Nanobody design against an EF-hand domain-containing protein from Hahella

The target was an EF-hand domain-containing protein from an unclassified Hahella, and the sequence used may represent a single domain of it. The binder was a 120-residue nanobody (VHH), numbered here sequentially along its chain and not by an antibody scheme.

Target sequence: MSYEFFFQKFENGKAGVIPFEEINAILKNYGEIIGDDSDLEFVSKVGEICERACLFGESRDAISGMVCFRPVQHELLPKIIFDLLSIENTCFFGPGLDYLQARTDISSQLPESLLEGAESGLQIIDSAYNSWPFP

Starting nanobody: DVQLVESGGGLVQAGGSLGLSCAASGTIPSKYFMGWYRQAPGKQREMVATSLSKSKIYYADSAKGRFTISRDNAKNTVYLQMNSLKPEDTAVYYCNYINVGVGEDFEQYWGQGTQVTVSS

The site on the target consisted mainly of strands and loops. The strands supplied the aromatic residues F6, F10, F56, F69 and F93, along with C54 and the charged E51, R52 and E58. Loops added E4, the stretch from G13 to V17, D39, P95 and P111, and a helix contributed S113 and L114.

All structures were modelled, and whether a change helped, hurt or preserved binding was decided by computation, not measurement. Each mutant was built on the best design so far, called the baseline, and compared with it.

Against the starting baseline, Y58->A likely tied on predicted binding. In CDR2, the binder's Y58 had hydrogen bonded to target E51 and rested against R52 and F69, and alanine kept only the F69 contact. Binder F33 and T50 now also reached F69, and M47 met target R70, while L52 lost target C54. This repacking may have made up for the missing ring. The change was not kept.

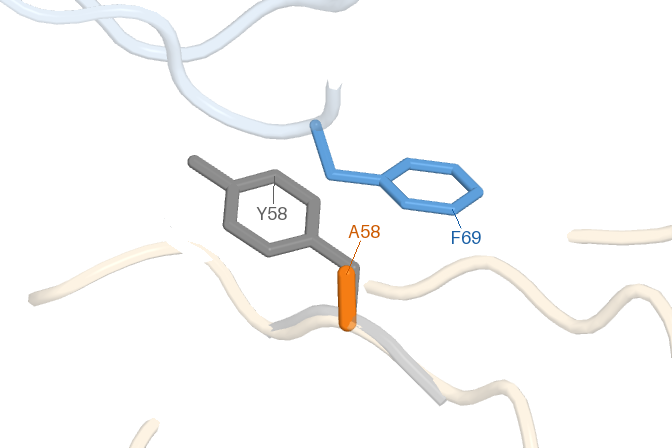
Y58->A beside target F69, with the old binder laid onto the new pose, the old side chain in gray, the new one in orange and target residues in blue. Only one of the repeated predictions is pictured each time, with dashes for its possible hydrogen bonds; some don't hold up in repeat predictions, and the text doesn't count them.

When G101->L was introduced into the binder, binding was predicted to weaken. This CDR3 glycine had only grazed target A15 and E58, and the leucine mutant could not be placed on the target with confidence. Glycine allows backbone angles that other residues disfavor, so it may have mattered for the shape of the loop. The baseline stayed as it was.

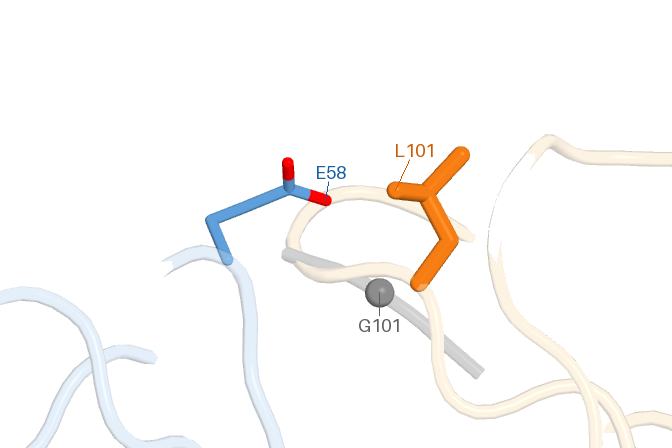
G101->L shown with target E58.

With F33->K in place, the binder appeared to match the baseline in predicted binding. In CDR1, F33 had lain against target F6 and F56. Lysine kept F6, lost F56 and reached F69 and E4, forming a salt bridge with the latter. Elsewhere, binder T50 gained target F69 and I98 gained P95, while L52 lost C54 and Y58 lost its hydrogen bond to E51. The long aliphatic stem and the new charge pair plausibly stood in for the ring, but the change was not adopted.

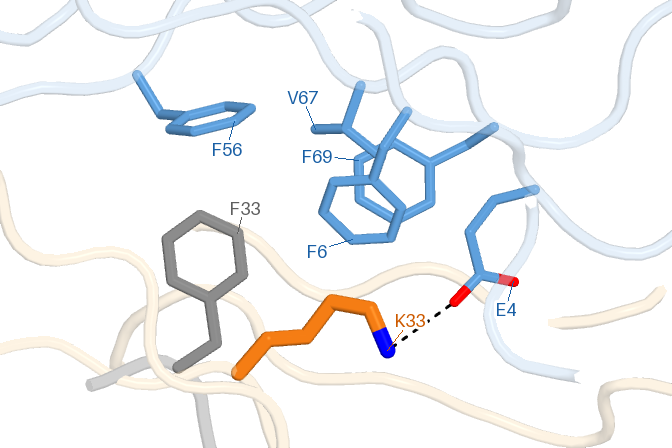
F33->K among target E4, F6, F56, V67 and F69.

Compared with the baseline, D105->P likely won on predicted binding. At this CDR3 position, both aspartate and proline made only glancing contact with target G13 and K14. Farther away, binder K56 traded a hydrogen bond to the backbone of target L40 for a salt bridge with E41. Proline restricts the backbone and may have steadied the loop between binder E104 and F106, both of which engaged the target. This mutant became the baseline.

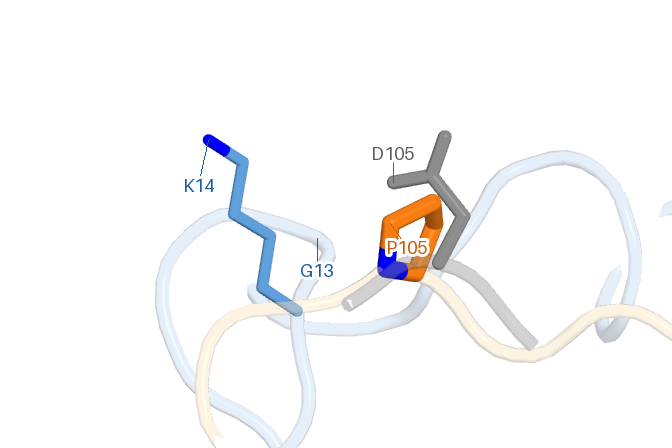
D105->P near target G13 and K14.

Once V102->K was introduced, binding was predicted to weaken sharply. In CDR3, V102 had fitted against target V17, G57 and E58 and made a backbone hydrogen bond to E58. No reliable pose emerged for the lysine mutant. A positive charge might seem attractive beside E58, but the result suggested that this spot suited a compact nonpolar side chain better than a long charged one. Valine was retained.

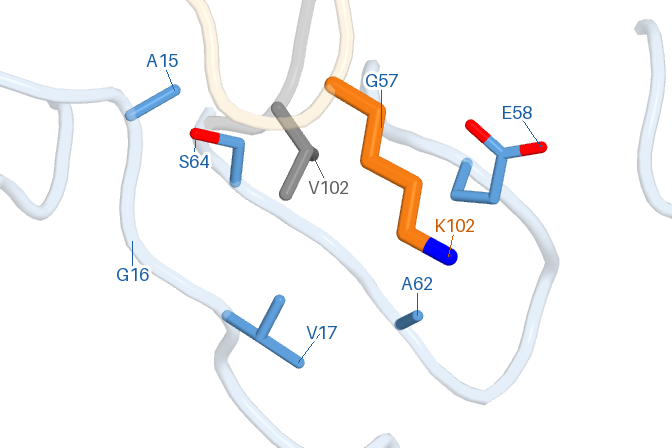
V102->K with target A15, G16, V17, G57, E58, A62 and S64.

With P29->A in place, the binder was predicted to outbind the baseline. Neither residue at this CDR1 position touched the target consistently. Binder R45 gained a contact with target Y3, and K31 no longer lay against E58. Binder K56 regained its hydrogen bond to the L40 backbone, lost its salt bridge with E41 and was no longer close to the like-charged R52. Removing the proline may have let CDR1 settle differently, though the contacts gave no clear explanation. The change joined D105->P in the baseline.

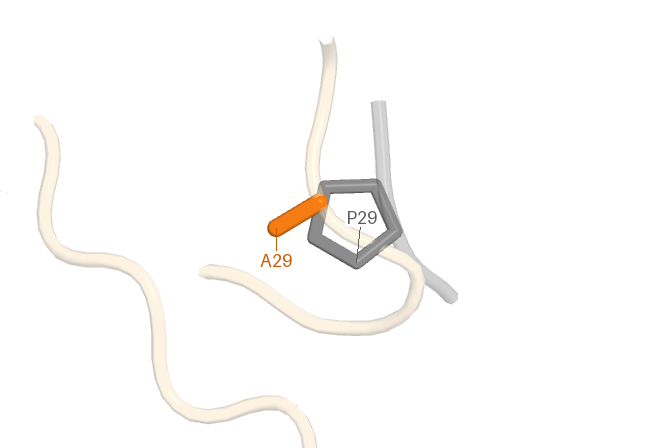
P29->A, with no target residue near enough to be drawn.

Against this baseline, K56->V likely tied on predicted binding. The CDR2 lysine had touched target D39 and C54, formed a salt bridge with D39 and hydrogen bonded to the backbone of L40 and L55. Valine only rested against D39. Losing those polar interactions cost surprisingly little, perhaps because the lysine's gains were offset by the price of ordering it and stripping its water. The change was not carried forward.

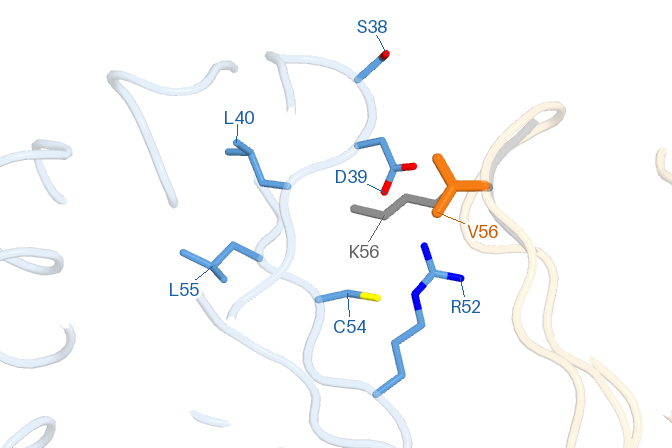
K56->V with target S38, D39, L40, R52, C54 and L55.

When K54->E was introduced, binding was expected to stay about the same. Position 54 in the binder's CDR2 had no lasting contact with the target as either lysine or glutamate, which probably explains why even a charge reversal made little difference. The baseline kept its lysine.

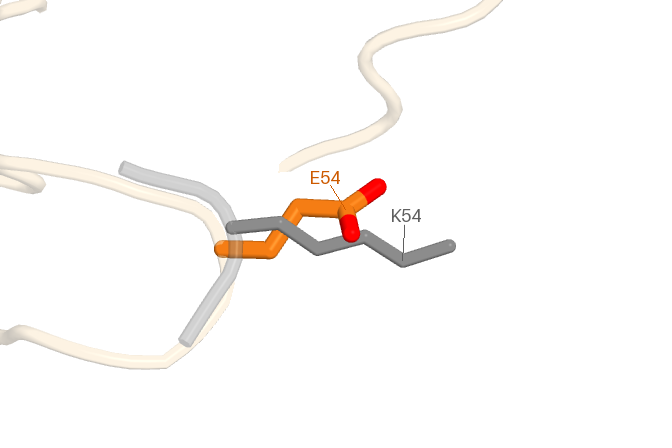
K54->E, with no target residue within drawing distance.

With K56->R in place, the binder appeared to beat the baseline in predicted binding. Arginine preserved the lysine's salt bridge with target D39 and its hydrogen bonds to the L40 and L55 backbone, although it lost C54 and came near the positive R52. Binder Q44 picked up target M1 as R45 let go of Y3. The flat guanidinium group can donate hydrogen bonds in several directions, so it may have satisfied these partners well enough to give an advantage that lysine lacked over valine. The change was added to the baseline.

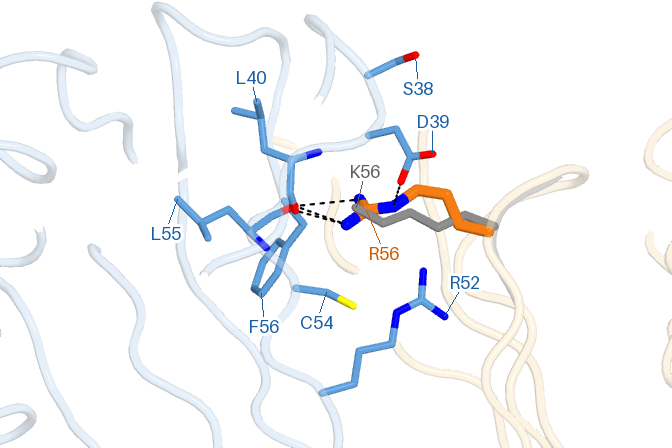
K56->R with target S38, D39, L40, R52, C54, L55 and F56.

Set against the new baseline, Y58->L likely lost on predicted binding. Leucine still touched target R52 and F69 and added C54, while binder M47 reached R70, but the tyrosine's packing and hydrogen bond with E51 were gone. Alanine had also lacked that bond and had tied on an earlier baseline, so its loss alone was an unlikely cause. Leucine may have been too bulky to allow the repacking seen with alanine, yet unable to replace the tyrosine. The change was dropped.

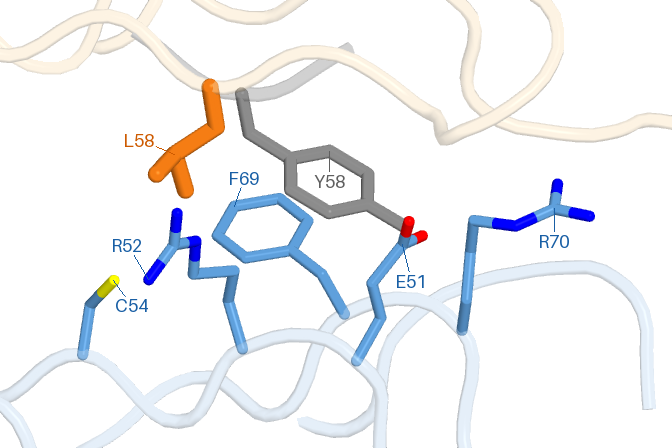
Y58->L with target E51, R52, C54, F69 and R70.

On introducing I98->P, binding was predicted to fall steeply. Near the start of CDR3, I98 had leaned on target F6, whereas proline made no steady contact. The losses spread, with binder K31 and V102 both parting from target G57 and Q44 from M1. Proline lacks a backbone NH and fits poorly in strands, so it may have distorted the base of the loop as well as removing a hydrophobic contact. Isoleucine stayed.

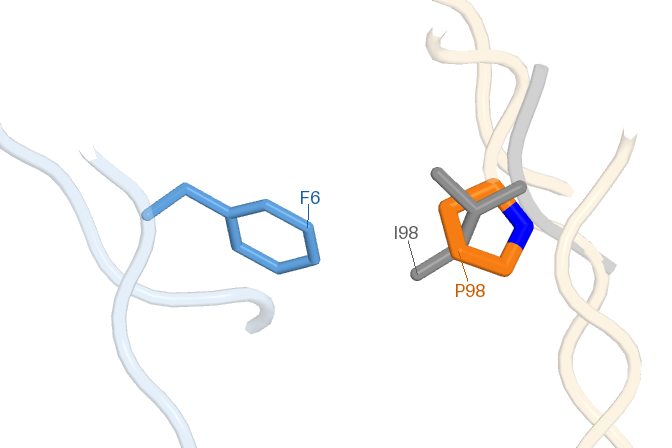
I98->P beside target F6.

With K31->G in place, the binder was predicted to perform much like the baseline. The CDR1 lysine had hydrogen bonded to the backbone of target G57, and glycine had no consistent contact. Binder M47 gained target F69, while Y58 lost R52. The lysine's bond therefore seemed dispensable, but removing it offered no advantage and the change was not kept.

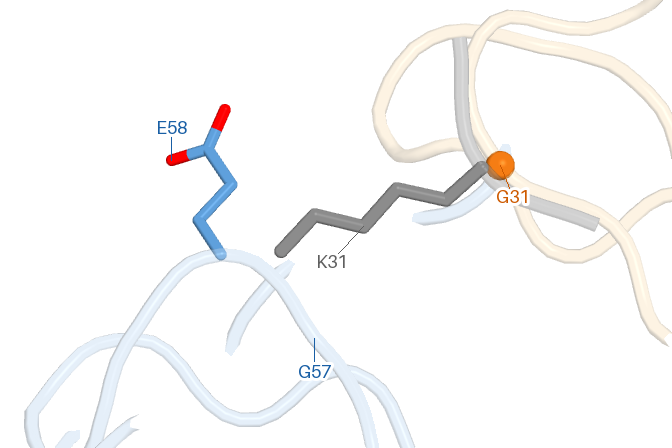
K31->G near target G57 and E58.

Against the baseline, G103->I likely lost by a wide margin on predicted binding. The backbone of this CDR3 glycine had hydrogen bonded directly to the backbone of target A15, and the mutant yielded no trustworthy pose. Such pairing brings the chains very close, and a branched side chain probably either did not fit or disfavored the required backbone shape. Glycine was retained.

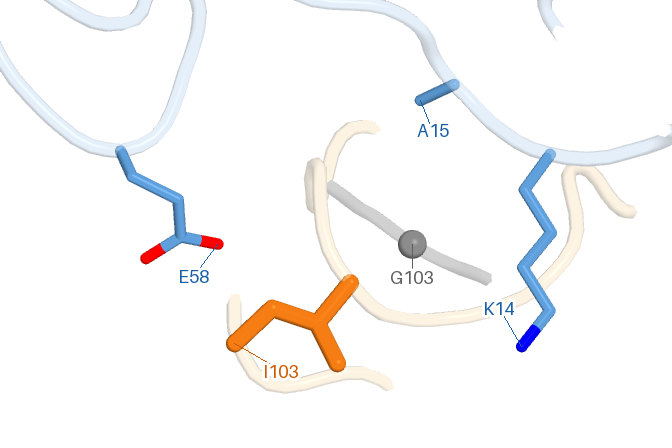
G103->I with target K14, A15 and E58.

When F33->I was introduced, predicted binding dropped sharply. The binder's F33 had spanned target F6, F56 and V67, but isoleucine reached only F6. Since lysine had been tolerated on the starting design, hydrophobicity alone was apparently not what this position needed. Reach seemed more important, as both the ring and the long lysine extended to partners that a short, branched side chain missed. The change was rejected.

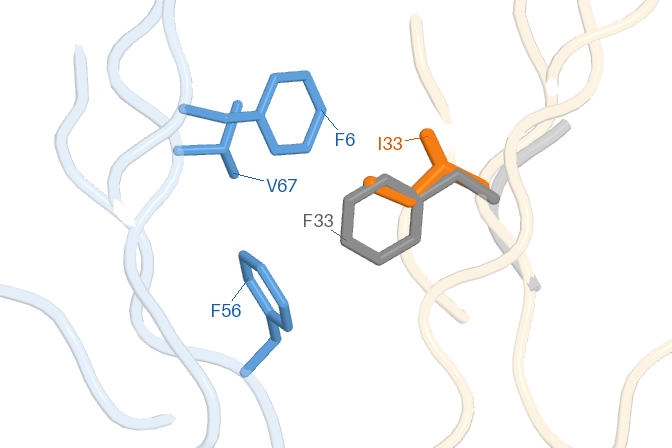
F33->I with target F6, F56 and V67.

With Q108->T in place, the binder appeared to underperform the baseline in predicted binding. Late in CDR3, Q108 had rested on target P95 and hydrogen bonded to its backbone, whereas threonine scarcely reached it. Binder F106 also lost target P111, and Q44 lost M1. Threonine, though polar, was probably too short to hold this edge of the interface, and it was not kept.

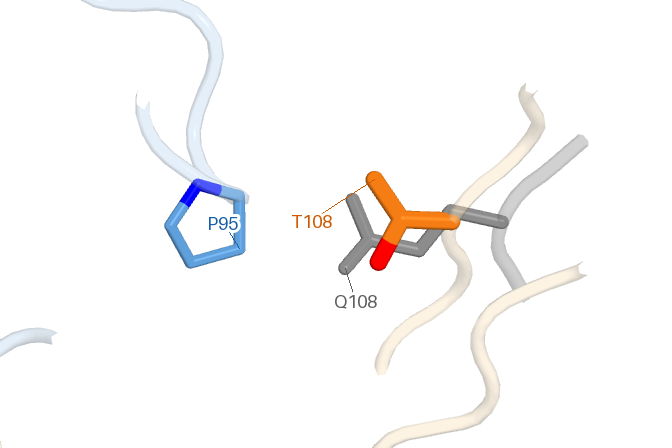
Q108->T beside target P95.

Relative to the baseline, L52->V likely lost on predicted binding. In CDR2, L52 had bridged target C54 and F69. Valine, a carbon shorter, held only F69, and binder Q44 again lost target M1. The smaller side chain presumably left the packing against the target's strands less complete. Leucine remained.

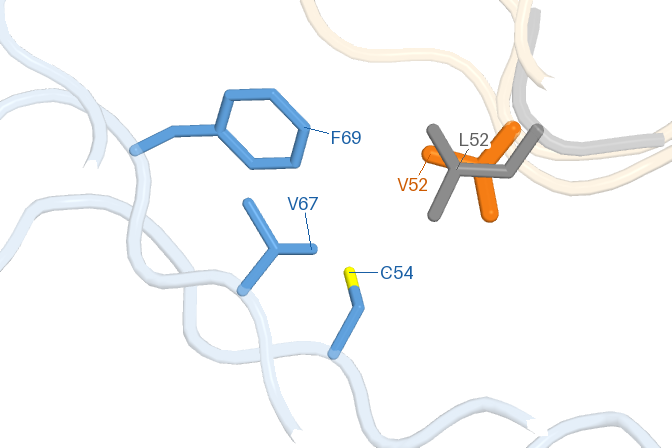
L52->V with target C54, V67 and F69.

Once K31->R was introduced, binding was predicted to remain about level. Arginine kept the hydrogen bond to the backbone of target G57, added one to the E58 backbone and lay against E58, while binder M47 gained target F69. Together with the glycine mutant, this suggested that adding or removing contacts at position 31 mattered little. The baseline was unchanged.

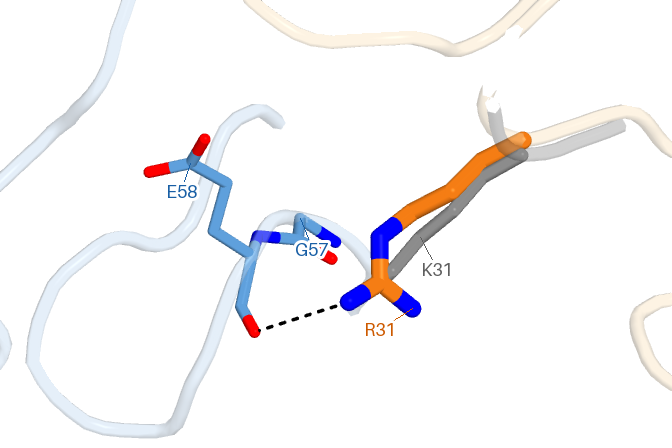
K31->R near target G57 and E58.

With G103->V in place, the binder was predicted to fall far short of the baseline. Valine only brushed target K14 and E58, and the glycine's backbone hydrogen bond to A15 disappeared. So did the neighboring backbone bond from binder E104 to A15, along with the contact between Q44 and target M1. As with isoleucine, a branched side chain seemed incompatible with the close approach of the backbones. The change was discarded.

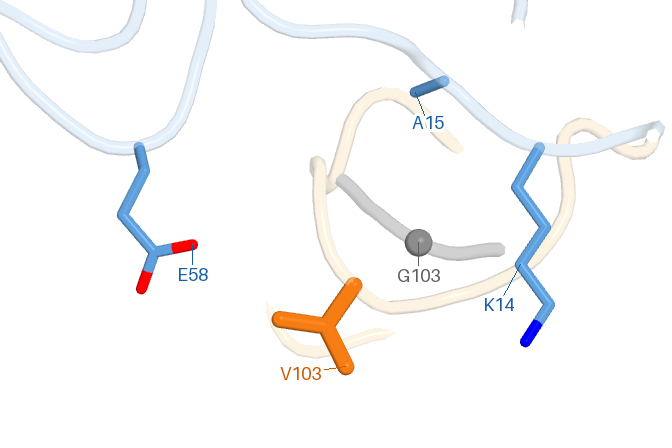
G103->V with target K14, A15 and E58.

The best design overall was P29->A/K56->R/D105->P. It was predicted to bind far better than the starting nanobody, and its interface was modelled with confidence.

Final nanobody: DVQLVESGGGLVQAGGSLGLSCAASGTIASKYFMGWYRQAPGKQREMVATSLSKSRIYYADSAKGRFTISRDNAKNTVYLQMNSLKPEDTAVYYCNYINVGVGEPFEQYWGQGTQVTVSS

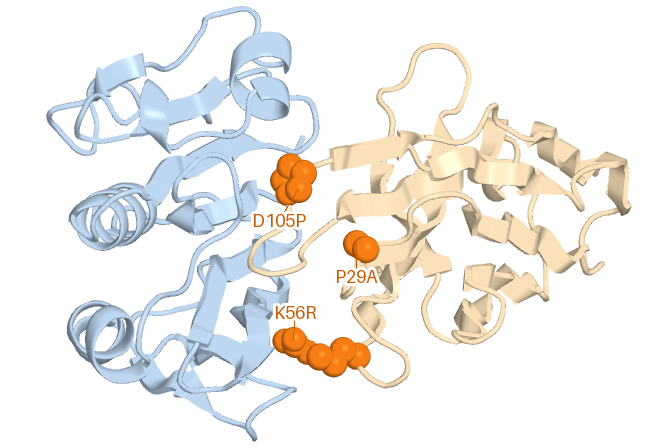
The whole final complex, with the target in pale blue, the binder in pale orange and the side chains changed by P29->A/K56->R/D105->P as orange spheres.

The predictions favored a binder that covered the target's hydrophobic strand residues with side chains of sufficient reach: F33 across target F6, F56 and V67, I98 on F6, and L52 on C54 and F69. In CDR3 they favored glycine at 101 and 103, a compact nonpolar V102 against target V17, and backbone pairing with A15. Binder F106 also lay among target F10, F93, P111 and L114, though it was never varied.

At the polar edges, the models preferred arginine at binder position 56 for target D39 and the nearby backbone, and glutamine at 108 for target P95. Tyrosine at 58 did better than leucine, although alanine was tolerated. Proline at 105 and alanine at 29 helped with little or no direct contact, possibly through loop shape, while positions 31 and 54 accepted the substitutions tried. The changes to avoid, on these predictions, were bulky residues at the CDR3 glycines, lysine at 102, proline at 98, and short branched side chains at 33, 52 and 108.